# Side-chain recognition between a minibinder and a Paenibacillus anti-sigma regulatory factor

Target sequence: MEMMHIGIQSDVIHARERGREIARSVGFNLVDQTIIAYTISELALKLISFAEKGHMTIRQLCYSKGEQASGVEVRLFDHFRGPSRIQQQWLDKFAADLELTHDQLRGTMITFRKWIHSEVRYSTPNCAAGEE

Starting binder sequence: SGYDKYVTPLQRKALYLAKGIFKQHGVSEDVVDIAIEKLGMVYVAKKAAREEGDEEGAQKKIDELVDYLKEIAPDDSILIQWIKYLIRV

A model of the two together, with the target as the first chain:
């Protein structure tokens, strides 16, 4: 699992590029790499627009512990103490092949997952590559 | 359109994604249609480069697309960067 601070626009650039690199290393095709990076960029920019600071985590997903990674999980958190200001209808614009969830009761927490074979979802143990 | 039967399924997905990105960045529908046509023709030219060696033709189509993007969205370098990723598909 990797953690990145999100507070200024240069943080967003680093986060999206790191997400793209991880997606490439997992084996995503170029379109799916772009979907992951674009989603990170748009969510992180939105987080900055409403919160003073926050963070992002990225971990690799696999079908079984110790296996090759076959997906990614990204979570974005703000440090805002009020309800999330992100509207669900805005989140609905993101690609349908993303597993996207939004917790809005105590600030913003957005989780999205993408699998190389998006037809099947498995338990999400930490992969060996994601731990090292 | 002149590209539809020549693009791969992955490139077709890329064209769909590109359309969404253009719209999210406020590009008008008429302009989006032109930009998507240009990206589709890049994919056609890339196919010709692979099969017939016409690398100069493929680069010309890429340059035409990038120049068009700079014309329609001169202050949106982020939009141009996302489309450049998709050129590689």
């Amino acid at each position: 699992m990797e953690m990145m601070h999100i507070g200024i626009q240069s943080d967003v650039i680093h986060a999206r590029e790191r997400g793209r690199e991880i997606a490439r290393s997992v084996g995503f095709n170029l379109v799916d790499q772009t979907i992951i990076a674009y989603t990170i960029s748009e969510l992180a920019l939105k987080l900055i627009s409403f919160a003073e600071k926050g963070h992002m985590t990225i971990r690799q997903l696999c079908y079984s512990k110790g296996e090759q990674a076959s997906g990614v999980e990204v979570r974005l958190f703000d440090h805002f103490r009020g309800p999330s200001r992100i509207q669900q209808q805005w989140l609905d614009k993101f690609a349908a092949d993303l597993e996207l969830t939004h917790d809005q009761l105590r600030g913003t927490m957005i989780t999205f997952r993408k699998w190389i074979h998006s037809e099947v979802r498995y338990s999400t143990p930490n992969c060996a590559a994601g731990e090292e | 359109s002149g590209y539809d039967k020549y693009v791969t399924p992955l490139q077709r997905k890329a064209l769909y994604l590109a359309k969404g990105i253009f719209k999210q960045h406020g590009v008008s529908e008429d302009v989006v249609d032109i930009a998507i046509e240009k990206l589709g023709m890049v994919y056609v030219a890339k196919k010709a480069a692979r099969e017939e060696g016409d690398e100069e033709g493929a680069q010309k189509k890429i340059d035409e697309l990038v120049d068009y993007l700079k014309e329609i969205a001169p202050d949106d370098s982020i939009l141009i960067q996302w489309i450049k990723y998709l050129i590689r598909v």

The target was an anti-sigma regulatory factor from Paenibacillus, or possibly one domain of it, and the binder was an 89-residue miniprotein. None of these binders was made or assayed; all structures and binding effects are predictions.

The site was largely helical. Target residues Leu30, Val31, Thr34, Ile35, Ala37 and Tyr38 formed a mostly nonpolar strip, bordered by charged side chains including Arg16, Glu17, Arg20, Glu42 and Lys93. The starting binder met it with Leu10, Lys13, Leu17, Ile21 and Gln24 from helix 1, Trp82, Tyr85, Leu86 and Arg88 from helix 4, and the terminal Val89. This design served as the first running best.

## Round 1: V89L

V89L brought a large predicted loss. At the binder's C terminus, Val89 had rested against target Leu30 and Val31, but with leucine the complex could not be modelled reliably. Leucine is just as nonpolar, so its extra length or different branching was the likelier cause. Valine was kept.

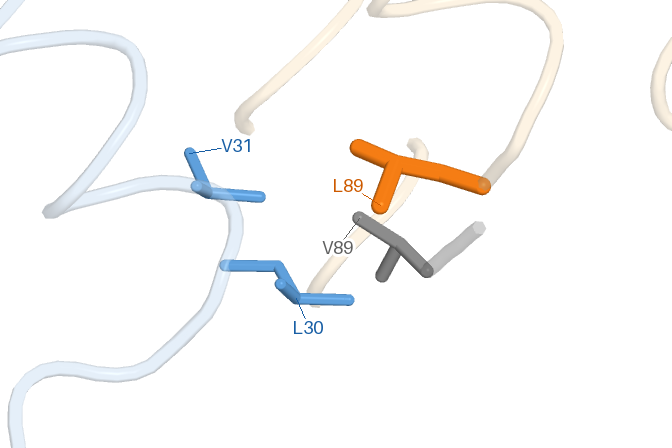
V89L beside target Leu30 and Val31, with the old side chain in gray, the new one in orange and target residues in blue. Throughout, dashed lines are the polar contacts of just the one model drawn; the discussion ignores those that don't recur across predictions.

## Round 2: L10K/H25K

Predicted affinity fell sharply with L10K/H25K, and the pair was dropped. In binder helix 1, Leu10 had lain against target Asn29 and Val31, while His25 only grazed target Tyr38 and Glu42. The variant had no dependable binding geometry. A charge in place of the leucine contact may have been costly, but neither lysine was tried alone.

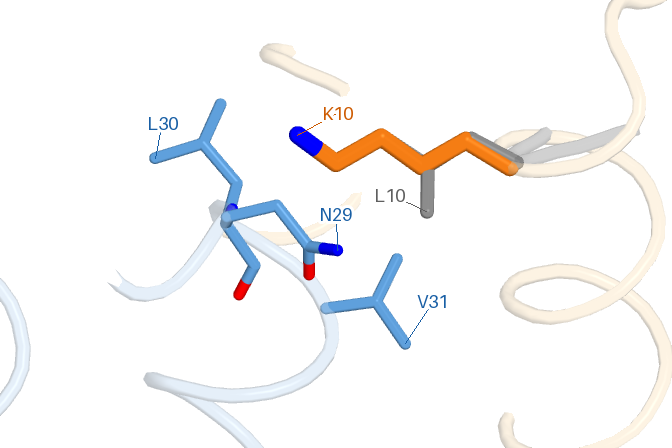
L10K, superimposed on the earlier design's pose, with target Asn29, Leu30 and Val31.

## Round 3: V89I

V89I scored far below the running best and was discarded. Isoleucine retains valine's branching and adds just one carbon, yet no convincing arrangement replaced the packing against target Leu30 and Val31. Together with the leucine result, this suggested little spare room at the binder's terminus.

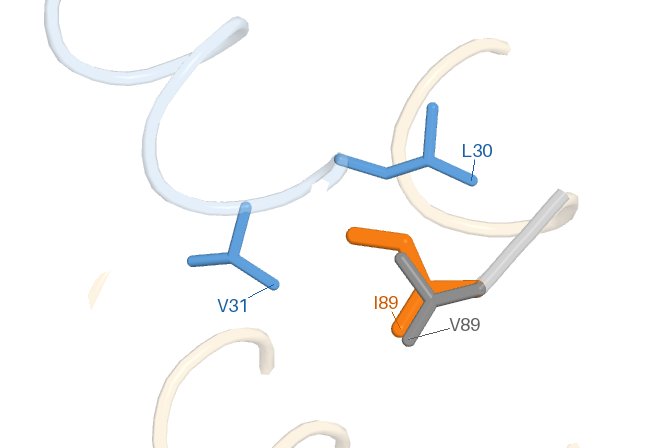
V89I next to target Leu30 and Val31.

## Round 4: R88E

With R88E, the modelled interface improved. Near the end of helix 4, binder Arg88 had leaned on target Leu30 while holding its positive charge close to target Arg20. Glutamate only brushed Leu30, so relief of the repulsion probably outweighed the lost packing. The variant became the running best.

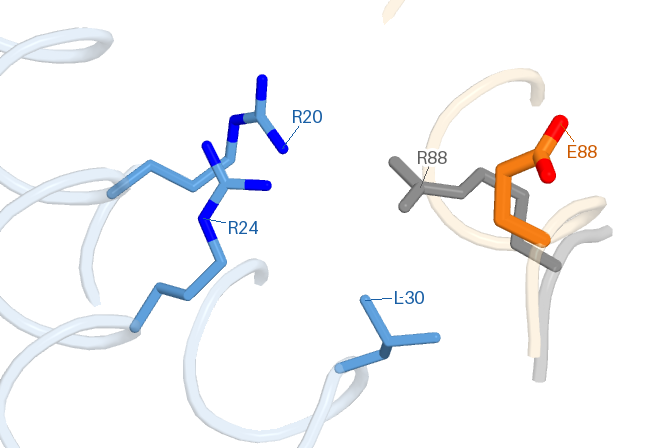
R88E with target Arg20, Arg24 and Leu30.

## Round 5: Q24D/I78H

Q24D/I78H gave a predicted gain, and both substitutions were carried forward. In the running best, binder Gln24 had packed against target Tyr38 and hydrogen-bonded to it. Aspartate did the same and added a salt bridge to target Lys93, despite lying near the like charge of target Glu42.

In helix 4, binder Ile78 had rested on target Arg16, whereas histidine hydrogen-bonded to that arginine and packed against target Ile13. Either new polar pairing could have accounted for the gain.

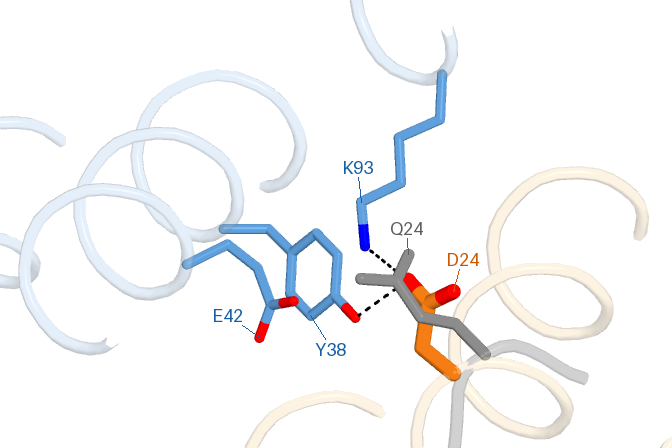
Q24D among target Tyr38, Glu42 and Lys93.

## Round 6: H78Y

H78Y left predicted affinity essentially unchanged. Tyrosine kept the contact with target Ile13 and reached target Leu45, but gave up histidine's hydrogen bond to target Arg16. Added nonpolar contact appeared to offset the lost polar one. His78 stayed in the binder.

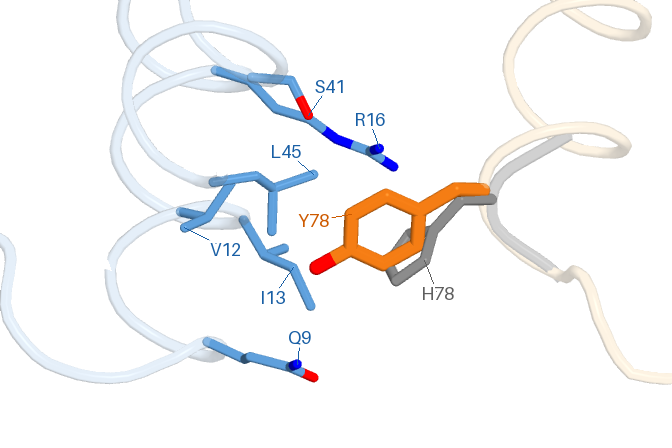
H78Y with target Gln9, Val12, Ile13, Arg16, Ser41 and Leu45.

## Round 7: G20F/W82H

Predicted affinity rose with G20F/W82H, which became the running best. Binder Gly20, in helix 1, had made no lasting contact, whereas phenylalanine lay against target Tyr38 and Lys93. An aromatic ring suits both a neighbouring ring and the hydrocarbon stem of lysine. In helix 4, histidine retained tryptophan's contacts with target Arg16 and Tyr38 but lost those with Ala37 and Ser41.

Nearby contacts shifted too. Binder His25 now packed against target Tyr38 and hydrogen-bonded to it, binder Asp24 moved its packing from target Tyr38 to Lys93, and binder His78 left target Ile13. Fuller enclosure of Tyr38 was a plausible source of the gain, although the two substitutions were not separated.

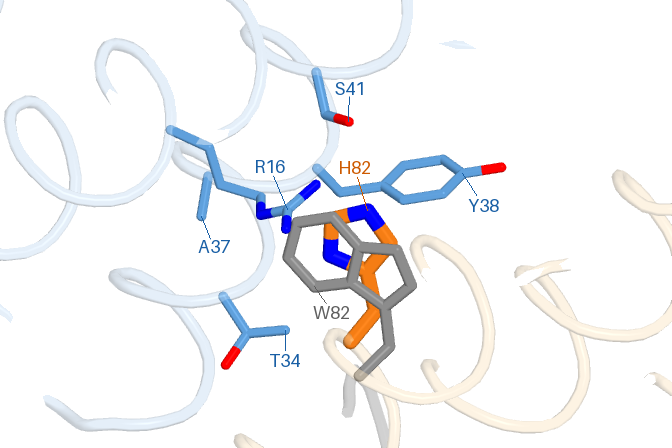
W82H with target Arg16, Thr34, Ala37, Tyr38 and Ser41.

## Round 8: L86H

The modelled interface deteriorated severely with L86H. Binder Leu86, in helix 4, had sat against target Thr34, and the histidine variant could not be placed with confidence. A rigid, polar ring was probably a poor replacement for an aliphatic side chain on this strip. Leucine was retained.

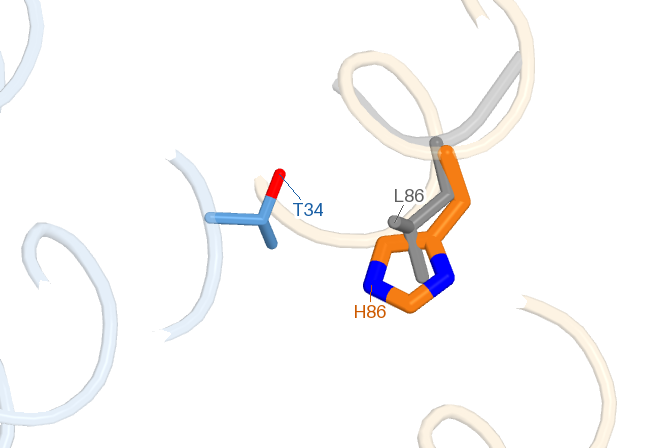
L86H, overlaid on the earlier design's pose, beside target Thr34.

## Round 9: Y85F

Y85F scored level with the running best and was not adopted. Binder Tyr85 had packed among target Arg16, Glu17, Arg20 and Thr34, with a hydrogen bond to Glu17. Phenylalanine lost Glu17, kept the others and added target Ala37. The ring therefore seemed to matter more than its hydroxyl.

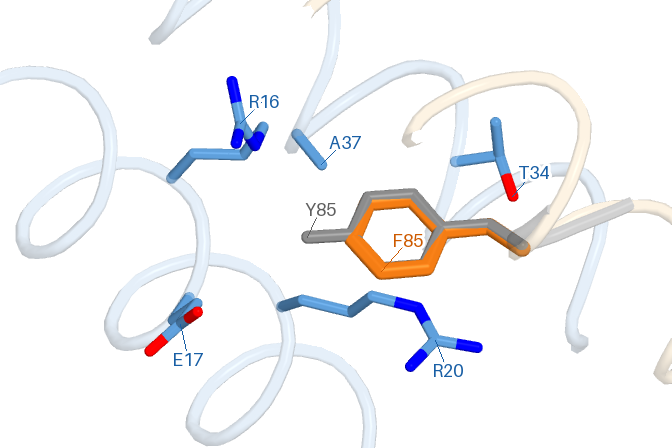
Y85F among target Arg16, Glu17, Arg20, Thr34 and Ala37.

## Round 10: K13S/A14I

A large predicted loss followed K13S/A14I, and neither substitution was kept. In binder helix 1, Lys13 had packed against target Val31, which binder Ala14 only skimmed. No reliable complex emerged for the variant. Serine may have removed useful packing, isoleucine may have crowded the valine, or both.

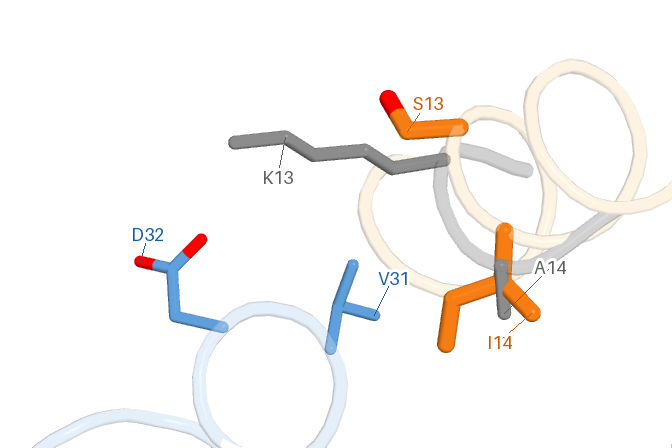
K13S/A14I, placed on the earlier design's pose, with target Val31 and Asp32.

## Round 11: A14Q

A14Q alone sent predicted affinity far below that of the running best. The light contact between binder Ala14 and target Val31 gave way to an uncertain binding mode. Alanine, which was retained, may have been valuable for its smallness, allowing helix 1 to approach closely. That reading also fitted the isoleucine variant of round 10.

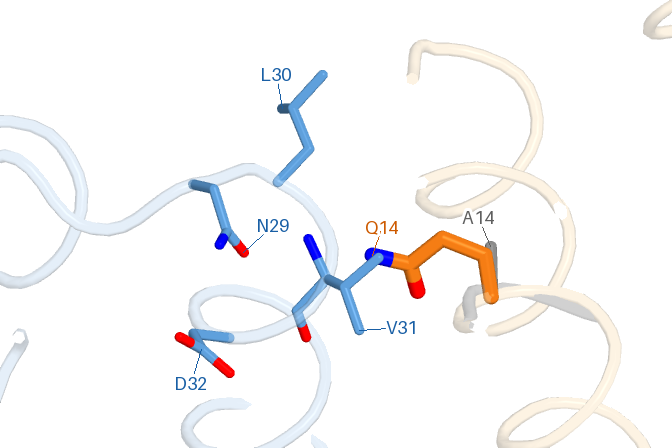
A14Q, superimposed on the earlier design's pose, with target Asn29, Leu30, Val31 and Asp32.

## Round 12: F20L/Y85T

F20L/Y85T scored below the running best and was set aside. Leucine at binder position 20 touched target Phe94 instead of Tyr38 and Lys93. Threonine at binder position 85 reached only target Arg20, abandoning Arg16, Glu17 and Thr34.

Elsewhere, binder His78 lost target Val12, and binder Gln81 lost target Arg16. A salt bridge from binder Glu88 to target Arg20, present by then in the running best, also disappeared. The smaller side chains probably covered the site less well than the rings, though the share of each was unresolved.

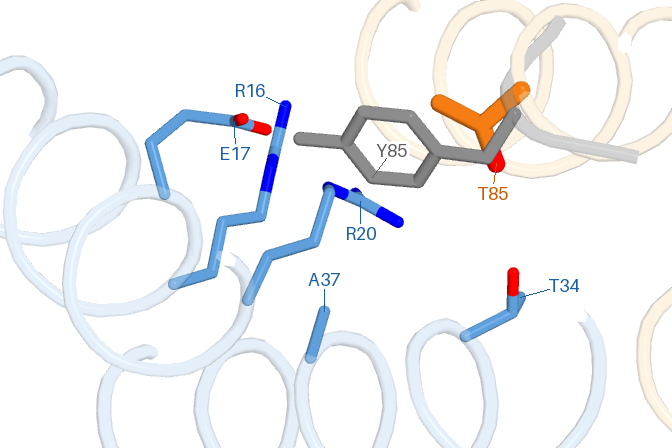
Y85T with target Arg16, Glu17, Arg20, Thr34 and Ala37.

## Round 13: Q81D/V89Y

Q81D/V89Y produced a steep predicted loss, leaving the running best in place. Binder Gln81, in helix 4, had lain against target Arg16, and binder Val89 against target Leu30 and Val31. The variant's contacts could not be assigned with confidence. Bulky tyrosine fitted the earlier pattern at position 89, but a cost from aspartate could not be excluded.

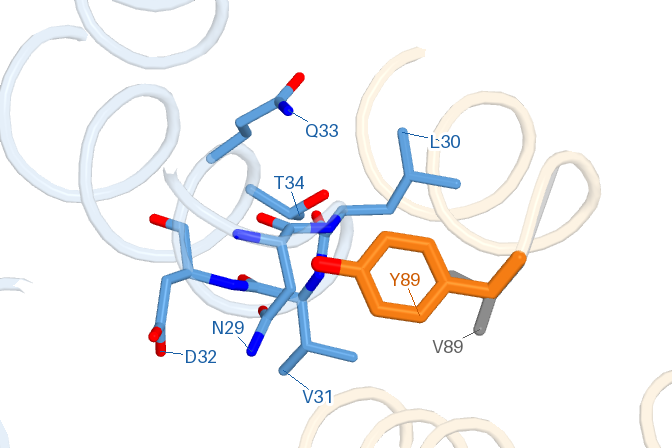
V89Y with target Asn29, Leu30, Val31, Asp32, Gln33 and Thr34.

## Round 14: F20D/H25Y

Under F20D/H25Y, the modelled interface deteriorated greatly, and the pair was rejected. Binder Phe20 had covered target Tyr38 and Lys93, while binder His25 had hydrogen-bonded to target Tyr38 and Glu42. The variant found no trustworthy placement. Aspartate could not supply a ring's packing surface, and tyrosine may have been too long to reproduce histidine's bonds; either might have been responsible.

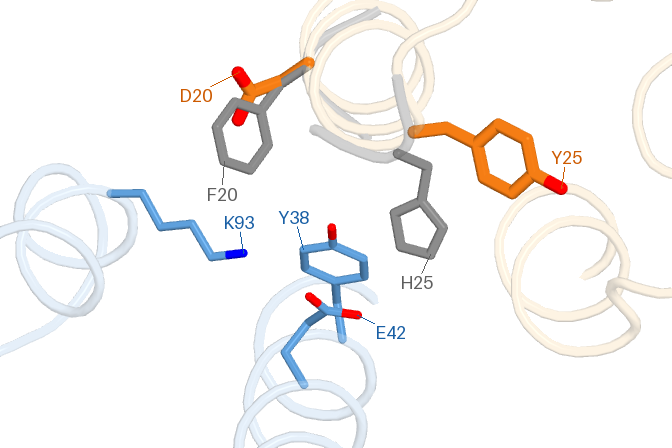
F20D/H25Y, overlaid on the earlier design's pose, with target Tyr38, Glu42 and Lys93.

## Round 15: Y16A/H78F

Predicted affinity held steady with Y16A/H78F. Neither tyrosine nor alanine at position 16 of binder helix 1 made persistent contact with the target. At binder position 78, phenylalanine lost histidine's hydrogen bonds to target Gln9 and Arg16, kept its packing against Val12 and Leu45, and added Ile13. Binder Tyr85 also stopped packing against target Glu17. As in round 6, nonpolar contact may have compensated for hydrogen bonding. The pair was not carried forward.

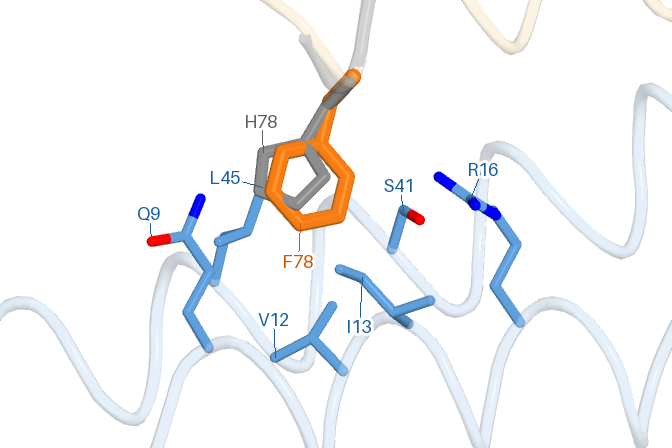
H78F with target Gln9, Val12, Ile13, Arg16, Ser41 and Leu45.

## Round 16: H82M

H82M made no appreciable difference to predicted affinity, so histidine remained. Methionine kept the contact with target Tyr38 and exchanged target Arg16 for Ala37. Binder His78 gained a hydrogen bond to target Ser41, while binder Phe20 and Tyr85 lost their packing against target Tyr38 and Arg16, respectively. These shifts apparently cancelled out.

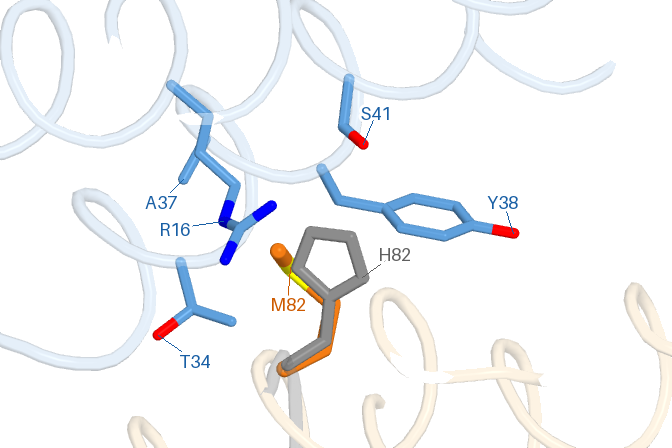
H82M among target Arg16, Thr34, Ala37, Tyr38 and Ser41.

## The final design

The best design overall was the one reached in round 7. It carried G20F/Q24D/I78H/W82H/R88E, and its predicted affinity stood far above that of the start, with a confidently modelled interface.

Final binder sequence: SGYDKYVTPLQRKALYLAKFIFKDHGVSEDVVDIAIEKLGMVYVAKKAAREEGDEEGAQKKIDELVDYLKEIAPDDSHLIQHIKYLIEV

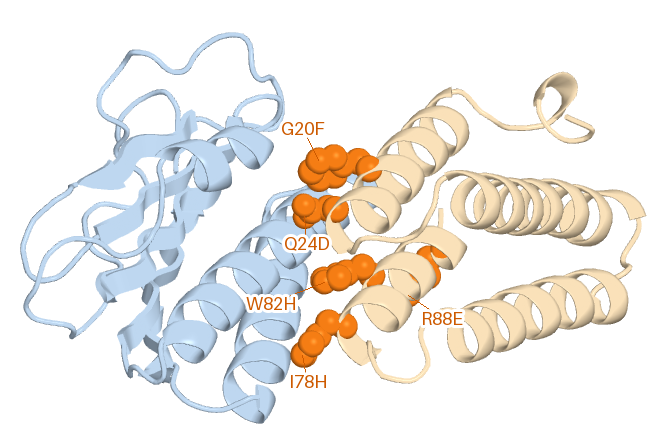
The whole final complex, with the target in pale blue, the binder in pale orange and the side chains that differ from the start as orange spheres.

## What this target wants from a binder

The predictions favored a closely fitted nonpolar core. Binder Leu10, Lys13 and Val89 gathered around target Val31, binder Leu17 and Leu86 covered target Thr34, and binder Ile21 met target Tyr38. Single substitutions supported keeping small Ala14, aliphatic Leu86 and compact Val89 in the binder. Its Leu10 and Lys13 were changed only alongside other residues, and its Leu17 and Ile21 were never varied.

Around target Tyr38, the favored arrangement combined an aromatic ring at binder position 20, an aspartate at 24 facing target Lys93, and a hydrogen-bonding histidine at 25, although this evidence came from paired substitutions. Near target Arg16 and Arg20, the models favored an aromatic ring at binder position 85 and an acidic side chain at 88. There was more latitude at binder position 78, where histidine and larger aromatic residues fared similarly, and at 82, where methionine matched histidine.

The predictions argued against extra bulk at binder positions 14 and 89, a polar ring at 86, a positive charge beside target Arg20, and removing the rings at binder positions 20 and 85 together.